# Mutating a minibinder against a Pelagicoccus protein

The target is the SMP-30/Gluconolaconase/LRE-like region-containing protein from Pelagicoccus.

Target sequence: MNTITEISRLKAPADLPQSLAWHADALWMGSLATKRIYQIDVETWTVKSEFPAPGNPFGMVSSGEELRVLCGETEEDNRFIRRLIPAHGFDTAFKIQCPDDTGSQLGFDGSSLHVSQWYNQVVLSLSPNGDVLETYRSPRGICGQVIIGDYIYIANTADEETNDYYLGRIDTKSGEYEDLANIPFQARALAHDGESFWTNHRAAGETVKFSL

Starting binder: MSPELAERLEALEEAYDQEAEETGLPSNSPEVKFAMHKKRQKERIELLVAVHAEGVDQSKYRHLLSH

Predicted starting complex, target first:
Amino acid sequence: MNTITEISRLKAPADLPQSLAWHADALWMGSLATKRIYQIDVETWTVKSEFPAPGNPFGMVSSGEELRVLCGETEEDNRFIRRLIPAHGFDTAFKIQCPDDTGSQLGFDGSSLHVSQWYNQVVLSLSPNGDVLETYRSPRGICGQVIIGDYIYIANTADEETNDYYLGRIDTKSGEYEDLANIPFQARALAHDGESFWTNHRAAGETVKFSL
Amino acid sequence: MSPELAERLEALEEAYDQEAEETGLPSNSPEVKFAMHKKRQKERIELLVAVHAEGVDQSKYRHLLSH
Repeated sequence: MNTITEISRLKAPADLPQSLAWHADALWMGSLATKRIYQIDVETWTVKSEFPAPGNPFGMVSSGEELRVLCGETEEDNRFIRRLIPAHGFDTAFKIQCPDDTGSQLGFDGSSLHVSQWYNQVVLSLSPNGDVLETYRSPRGICGQVIIGDYIYIANTADEETNDYYLGRIDTKSGEYEDLANIPFQARALAHDGESFWTNHRAAGETVKFSL
Repeated sequence: MSPELAERLEALEEAYDQEAEETGLPSNSPEVKFAMHKKRQKERIELLVAVHAEGVDQSKYRHLLSH
């Protein structure tokens, strides 16, 4: 199995870069250090806008003209899906509770939100009310996801304490998983700009653009 | 690393060991990690931020590797 090919490695605009999403030709990133969401122009690597999040922004996904942000809230870090409207910020009335009060990252297939769960090693497809519609199994804990066509691409690891992470994918038609590449660092999040993947090397404060 | 941060990190490690002993499962098992996640997550995030701010290698502190 080959290692990912790093195309570029950039200093994140804030420490502890966590969530990522590609939306409207920009990379969006949430920081655990600041609890803020940043819209990044990838051509200049500058912040175009930023928003305070209602909790720890663990995951993010583009959904139509908006973003959904998976936030850890409460003393128990219960995980909720929140709505971010780029021109306005977070809609405080929108809140979907994640199953088992946990979730690592978000995906969207054009119809349904998907929540990955590191501890349960699954991706869950959700109804608009947060009910589970489908369950997709991963061989390891999921720390990033992005859906492209009929595949759920996942960053995953058996042991978060190592630098032995994997990029793989789940075929939503068959439910079968396939390893694609080794990620040699403790990755967080996964996004795709139409040509290349993006992830964070959180401990290094860096965002990494890569290909297979 | 400041002594206060070191003491808090040691206390967190001890809390994981206590949970593992009570459940009969390894402290790095998904079950123990999830239980401790629910019990201590606010503190774990605060410690993650503090470790990073002091330039300490967070990969050495397994219980700060939240998802």

Every structure and binding outcome here is a computed prediction, not a laboratory measurement.

## Trial 1: K33N/L64F/S66N

In the binder's second helix, Lys33 rests against target Trp118 and Tyr119 and forms a salt bridge with Glu160. Binder Leu64, in the third helix, and Ser66, in the tail, graze target Arg202, with Ser66 also near Arg188.

According to the structural model, K33N/L64F/S66N decreases binding. Phe64 gains a backbone hydrogen bond to Arg202, but Asn33 keeps only Tyr119 and Asn66 makes little contact. The lost salt bridge is a plausible cause, though no mutation is isolated.

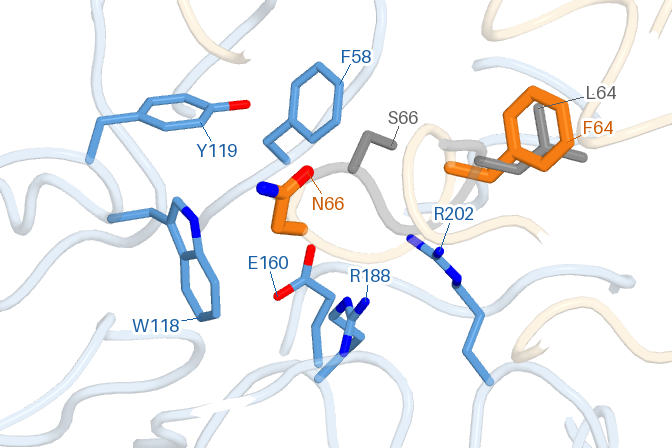
S66N and L64F near target Glu160, Arg188 and Arg202, with old side chains gray, new ones orange and target residues blue. Here and below, any dashes link polar atoms that lie close in one sampled model; the description keeps to bonds found in a majority of the models.

## Trial 2: R44Y/V49L

On the second helix, binder Arg44 has no steady partner, while Val49 touches target Leu16.

Carrying R44Y/V49L, the binder is predicted to attach about as firmly. Tyr44 finds no partner either, and Leu49 shifts to target Ala33, apparently an even trade of hydrophobic contacts. The starting design remains the running best.

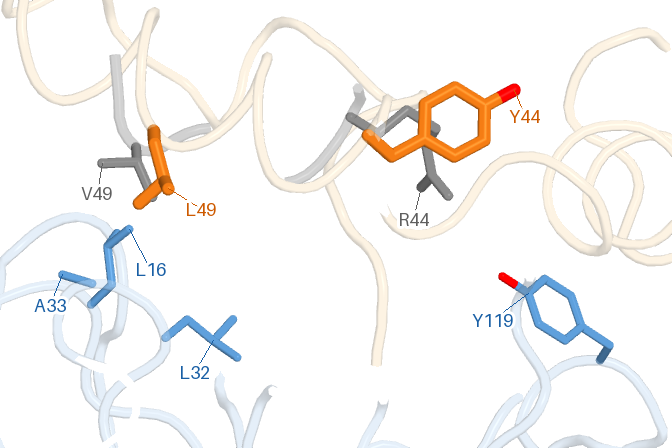
V49L and R44Y with target Leu16, Leu32, Ala33 and Tyr119.

## Trial 3: I45H/L48I

On the same helix, binder Ile45 brushes target Asn56 and Phe58, and Leu48 leans on target Leu16.

The I45H/L48I variant is predicted to bind worse. His45 hydrogen-bonds to Asn56, but Ile48 almost loses Leu16. A polar ring beside Phe58, looser packing at Leu16, or both could be responsible.

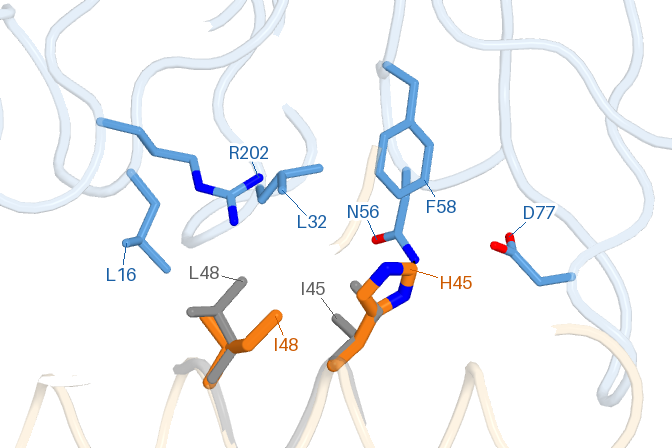
I45H and L48I with target Leu16, Asn56 and Phe58.

## Trial 4: Q41D

Binder Gln41, midway along the second helix, lies against target Asp77 and hydrogen-bonds to it.

In the model, Q41D greatly increases binding, and this variant becomes the running best. Asp41 forms a salt bridge with target Arg79, touches Glu76 and Asp77, and bonds backbone to backbone with Glu75. Binder Lys38 gains bonds to the backbones of target Asp77 and Asp100.

An acid looks out of place beside this acidic loop, but pairing with Arg79 probably outweighs repulsion from Asp77. The backbone bonds to Glu75 and Asp77 also appear in trial 2 without benefit, which further points to the salt bridge.

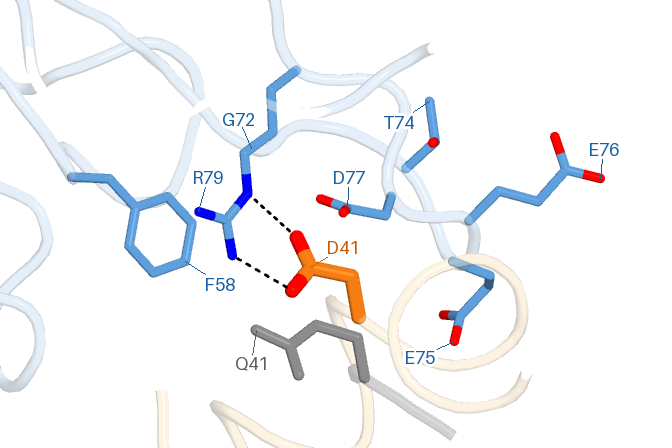
Q41D with target Glu75, Glu76, Asp77 and Arg79.

## Trial 5: I45M

In the running best, binder Ile45 nestles against target Leu32, Asn56 and Phe58.

With I45M, the binder is expected to attach about as firmly, so isoleucine stays. Met45 loses Leu32 but keeps Asn56 and Phe58, suggesting that the patch tolerates a flexible hydrophobic chain.

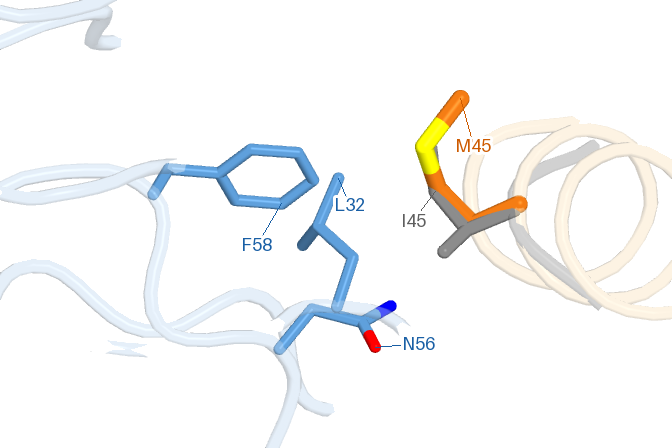
I45M with target Leu32, Asn56 and Phe58.

## Trial 6: F34Y/K38P/E43D

Along the second helix, binder Phe34 touches target Thr102 and Tyr119, and Glu43 skims target Glu75. Binder Lys38 holds the backbones of target Asp77 and Asp100 and pairs with Asp100's charge.

The F34Y/K38P/E43D variant binds worse in the prediction. Tyr34 adds a bond to Asp100's backbone, Asp43 has no steady contact, and Pro38 loses the lysine's bonds. Proline, with neither a charge nor a backbone NH, is the likeliest culprit, but it is not tested alone.

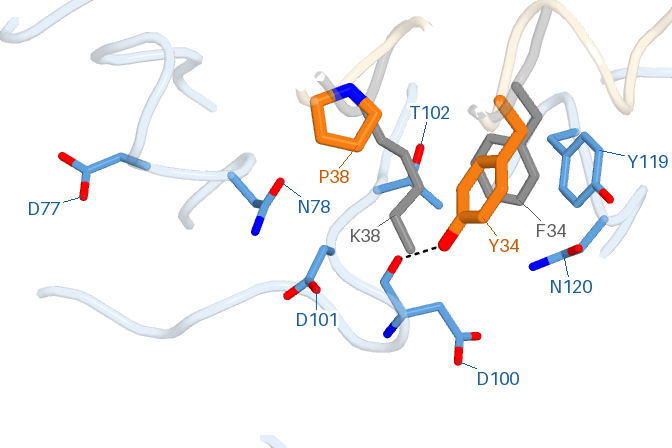
F34Y and K38P with target Asp77, Asp100, Thr102 and Tyr119.

## Trial 7: S66T

Ser66, in the binder's tail, sits against target Glu160.

According to the model, S66T leaves binding essentially unaffected, and serine stays. Thr66 touches target Phe58, hydrogen-bonds to Arg79 and makes backbone bonds to Arg188 and Arg202. The tail may simply have alternative placements of similar worth.

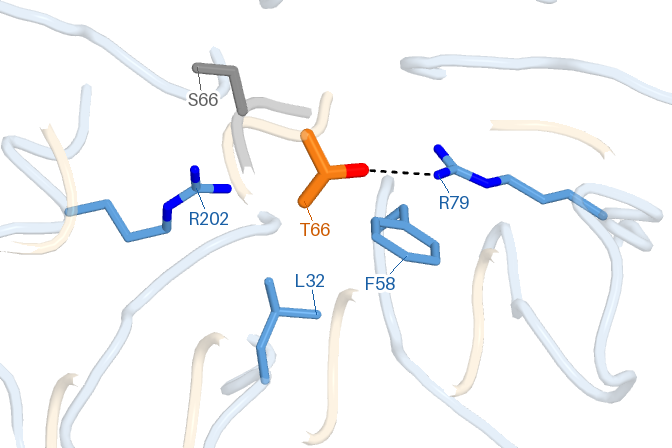
S66T with target Phe58, Arg79 and Arg202, the old binder laid onto the new pose.

## Trial 8: D41F

Binder Asp41 pairs with target Arg79 and lies along the loop from Glu75 to Asp77.

Carrying D41F, the binder is predicted to attach far less firmly. Phe41 touches target Asn56, Phe58, Glu75 and Asp77, but the salt bridge and the backbone bond to Glu75 disappear, as does binder Lys38's backbone bond to Asp77. Aromatic packing seems a poor substitute for this polar network.

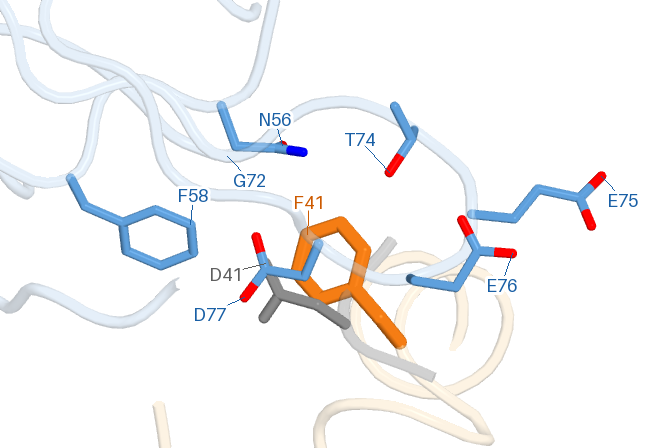
D41F with target Asn56, Phe58, Glu75 and Asp77.

## Trial 9: I45L

Binder Ile45 contacts target Leu32, Asn56 and Phe58. Leucine has the same atoms, branched differently.

The I45L variant is computed to bind worse. Leu45 loses Leu32, but so does methionine without penalty, so that contact alone does not explain the result. Side-chain shape may matter.

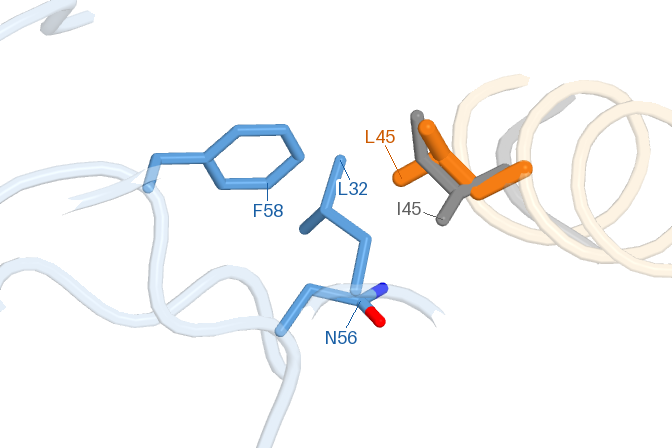
I45L with target Leu32, Asn56 and Phe58.

## Trial 10: K38R/I45F/H52Y

These mutations span the binder's second helix. Lys38 engages target Asp77 and Asp100, Ile45 covers the patch around target Phe58, and His52 rests on target Asp15 and Leu16.

The model indicates that K38R/I45F/H52Y increases binding, and all three enter the running best. Arg38 preserves the lysine's backbone bonds and salt bridge, Phe45 lies against Leu32 and Phe58, and Tyr52 adds a hydrogen bond to Asp15. Larger rings may fill the hydrophobic patches better, though the credit cannot be divided.

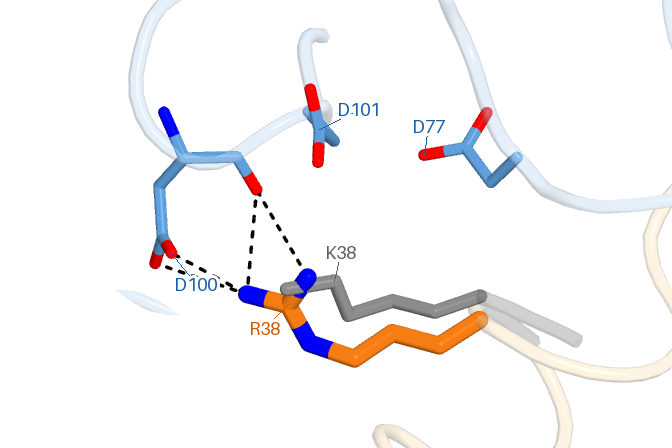
K38R with target Asp77, Asp100 and Asp101.

## Trial 11: H37N

Binder His37, in the second helix, hydrogen-bonds to target Asp77 and Thr102 and touches Tyr119.

With H37N, the binder is expected to hold on with roughly equal firmness, and histidine stays. Asn37 keeps only Tyr119. Binder Arg38 may compensate, gaining a salt bridge with Asp77 and contact with Thr102 and Tyr119.

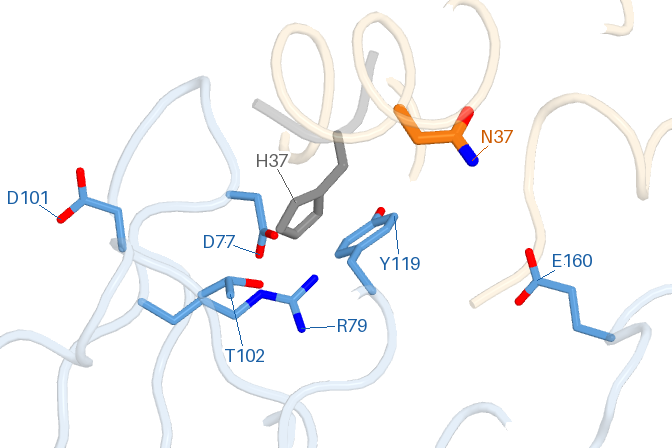
H37N with target Asp77, Thr102 and Tyr119.

## Trial 12: E19Y/K42M

Glu19, in the binder's first helix, makes no lasting target contact. Lys42, in the second, lies along target Thr74 and Glu75.

The E19Y/K42M variant is predicted to bind better and becomes the running best. Met42 extends the contact to target Glu73 and bonds backbone to backbone with Glu75, while binder Arg38 gains a salt bridge with target Asp77. Tyr19 has no steady partner, so methionine's fit along the loop is the likelier contributor, although neither mutation is tested alone.

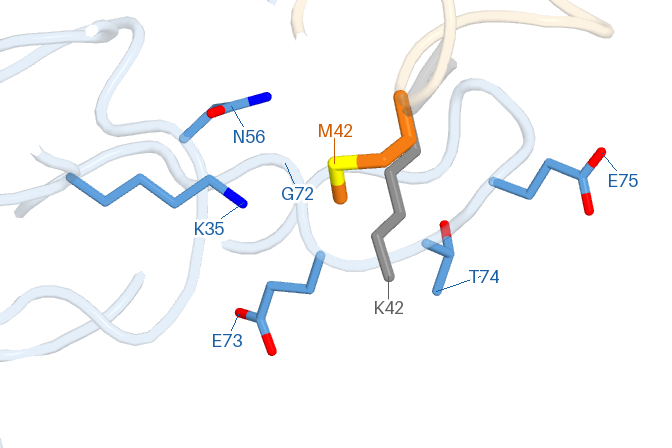
K42M with target Glu73, Thr74 and Glu75.

## Trial 13: F45G/R62N

Binder Phe45 covers target Leu32 and Phe58. Arg62, in the binder's third helix, hydrogen-bonds to target Gln186 and the backbone of Glu161.

According to the model, F45G/R62N sharply decreases binding. Gly45 only grazes target Asn56, and Asn62 touches Glu161 without those bonds. Either loss could matter, and glycine may also destabilize the helix.

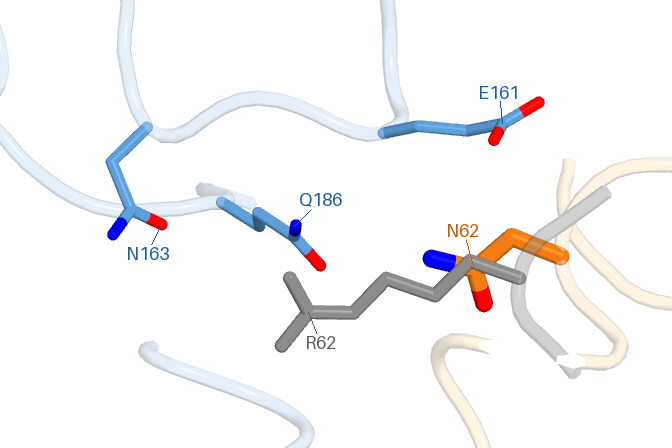
R62N with target Glu161, Asn163 and Gln186.

## Trial 14: R38I/R44L

Binder Arg38 forms salt bridges with target Asp77 and Asp100 and lies against Thr102 and Tyr119. Binder Arg44 merely brushes Tyr119.

Carrying R38I/R44L, the binder is predicted to attach far less firmly. The model cannot place it reliably, so its new contacts are unknown. Removing positive charge from between the aspartates is a plausible cause, but R44L may contribute.

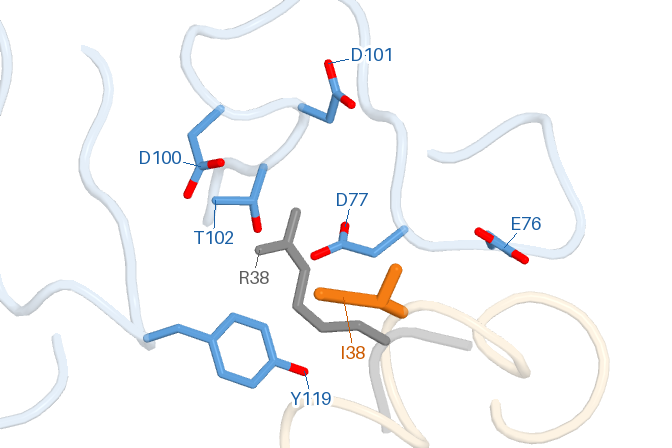
R38I with target Asp77, Asp100 and Tyr119, the variant laid onto the earlier design's pose.

## Trial 15: D41F

Now flanked by Arg38, Met42 and Phe45, binder Asp41 still pairs with target Arg79 and bonds to Glu75's backbone.

The D41F variant is modelled to bind worse. Phe41 touches target Phe58, Gly72, Glu76, Asp77 and Arg79, and this time keeps the backbone bond, which may soften the loss. Both phenylalanine variants lack the salt bridge, supporting its importance.

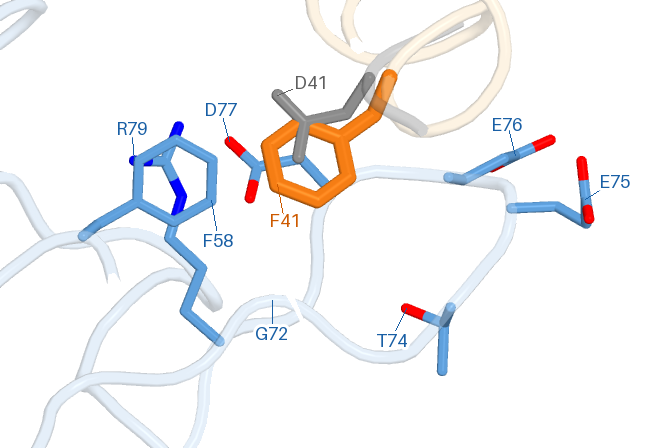
D41F with target Phe58, Glu75, Asp77 and Arg79.

## Trial 16: H67E

His67, at the binder's C-terminus, rests on target Trp118, hydrogen-bonds to Glu160 and makes backbone bonds to Glu160 and Arg202.

In the structural model, H67E decreases binding. Glu67 gains a salt bridge with target Arg79 but loses the side-chain bond to Glu160. It may be repelled by Glu160, or compete with binder Asp41 for Arg79.

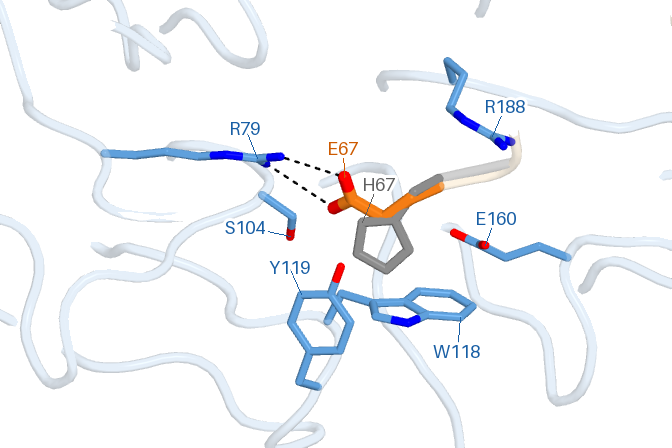
H67E with target Arg79, Trp118 and Glu160.

## What this target wants

The overall best is the design from trial 12. It carries E19Y/K38R/Q41D/K42M/I45F/H52Y and is predicted to bind far better than the start, with a confidently modelled interface.

Final binder: MSPELAERLEALEEAYDQYAEETGLPSNSPEVKFAMHRKRDMERFELLVAVYAEGVDQSKYRHLLSH

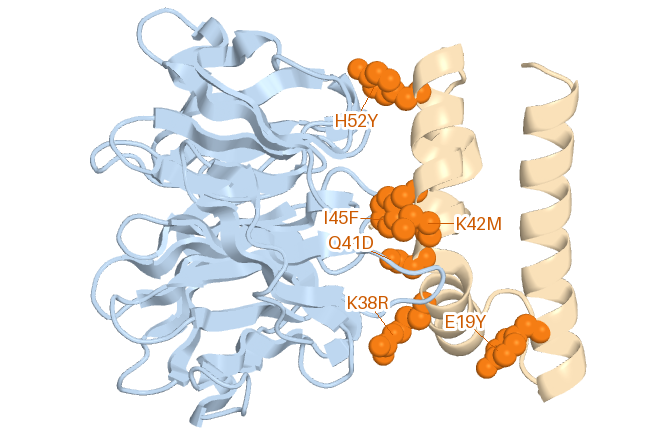
The final complex, with the target pale blue, the binder pale orange and side chains that differ from the start as orange spheres.

The predictions favor a helix laid along the target's acidic Glu73 to Asp77 loop, with charges matched to particular partners. The clearest preference is aspartate at binder position 41, facing target Arg79. Combined mutations also suggest a long, positive side chain at 38, reaching target Asp77 and Asp100, and methionine at 42, against the loop.

Further along the binder, the favored design has a bulky hydrophobic residue at 45, over target Leu32 and Phe58, and its Leu48, Val49 and Tyr52 gather around target Leu16. Binder Lys33, Arg62 and His67 supply positive charge or hydrogen bonds around target Glu160 and Glu161. Binder positions 37, 44, 49 and 66 tolerate some change.

The predictions disfavor phenylalanine at 41, leucine at 45 and glutamate at 67. Proline or isoleucine at 38 and glycine or histidine at 45 also look unfavorable, though each appears only alongside other mutations.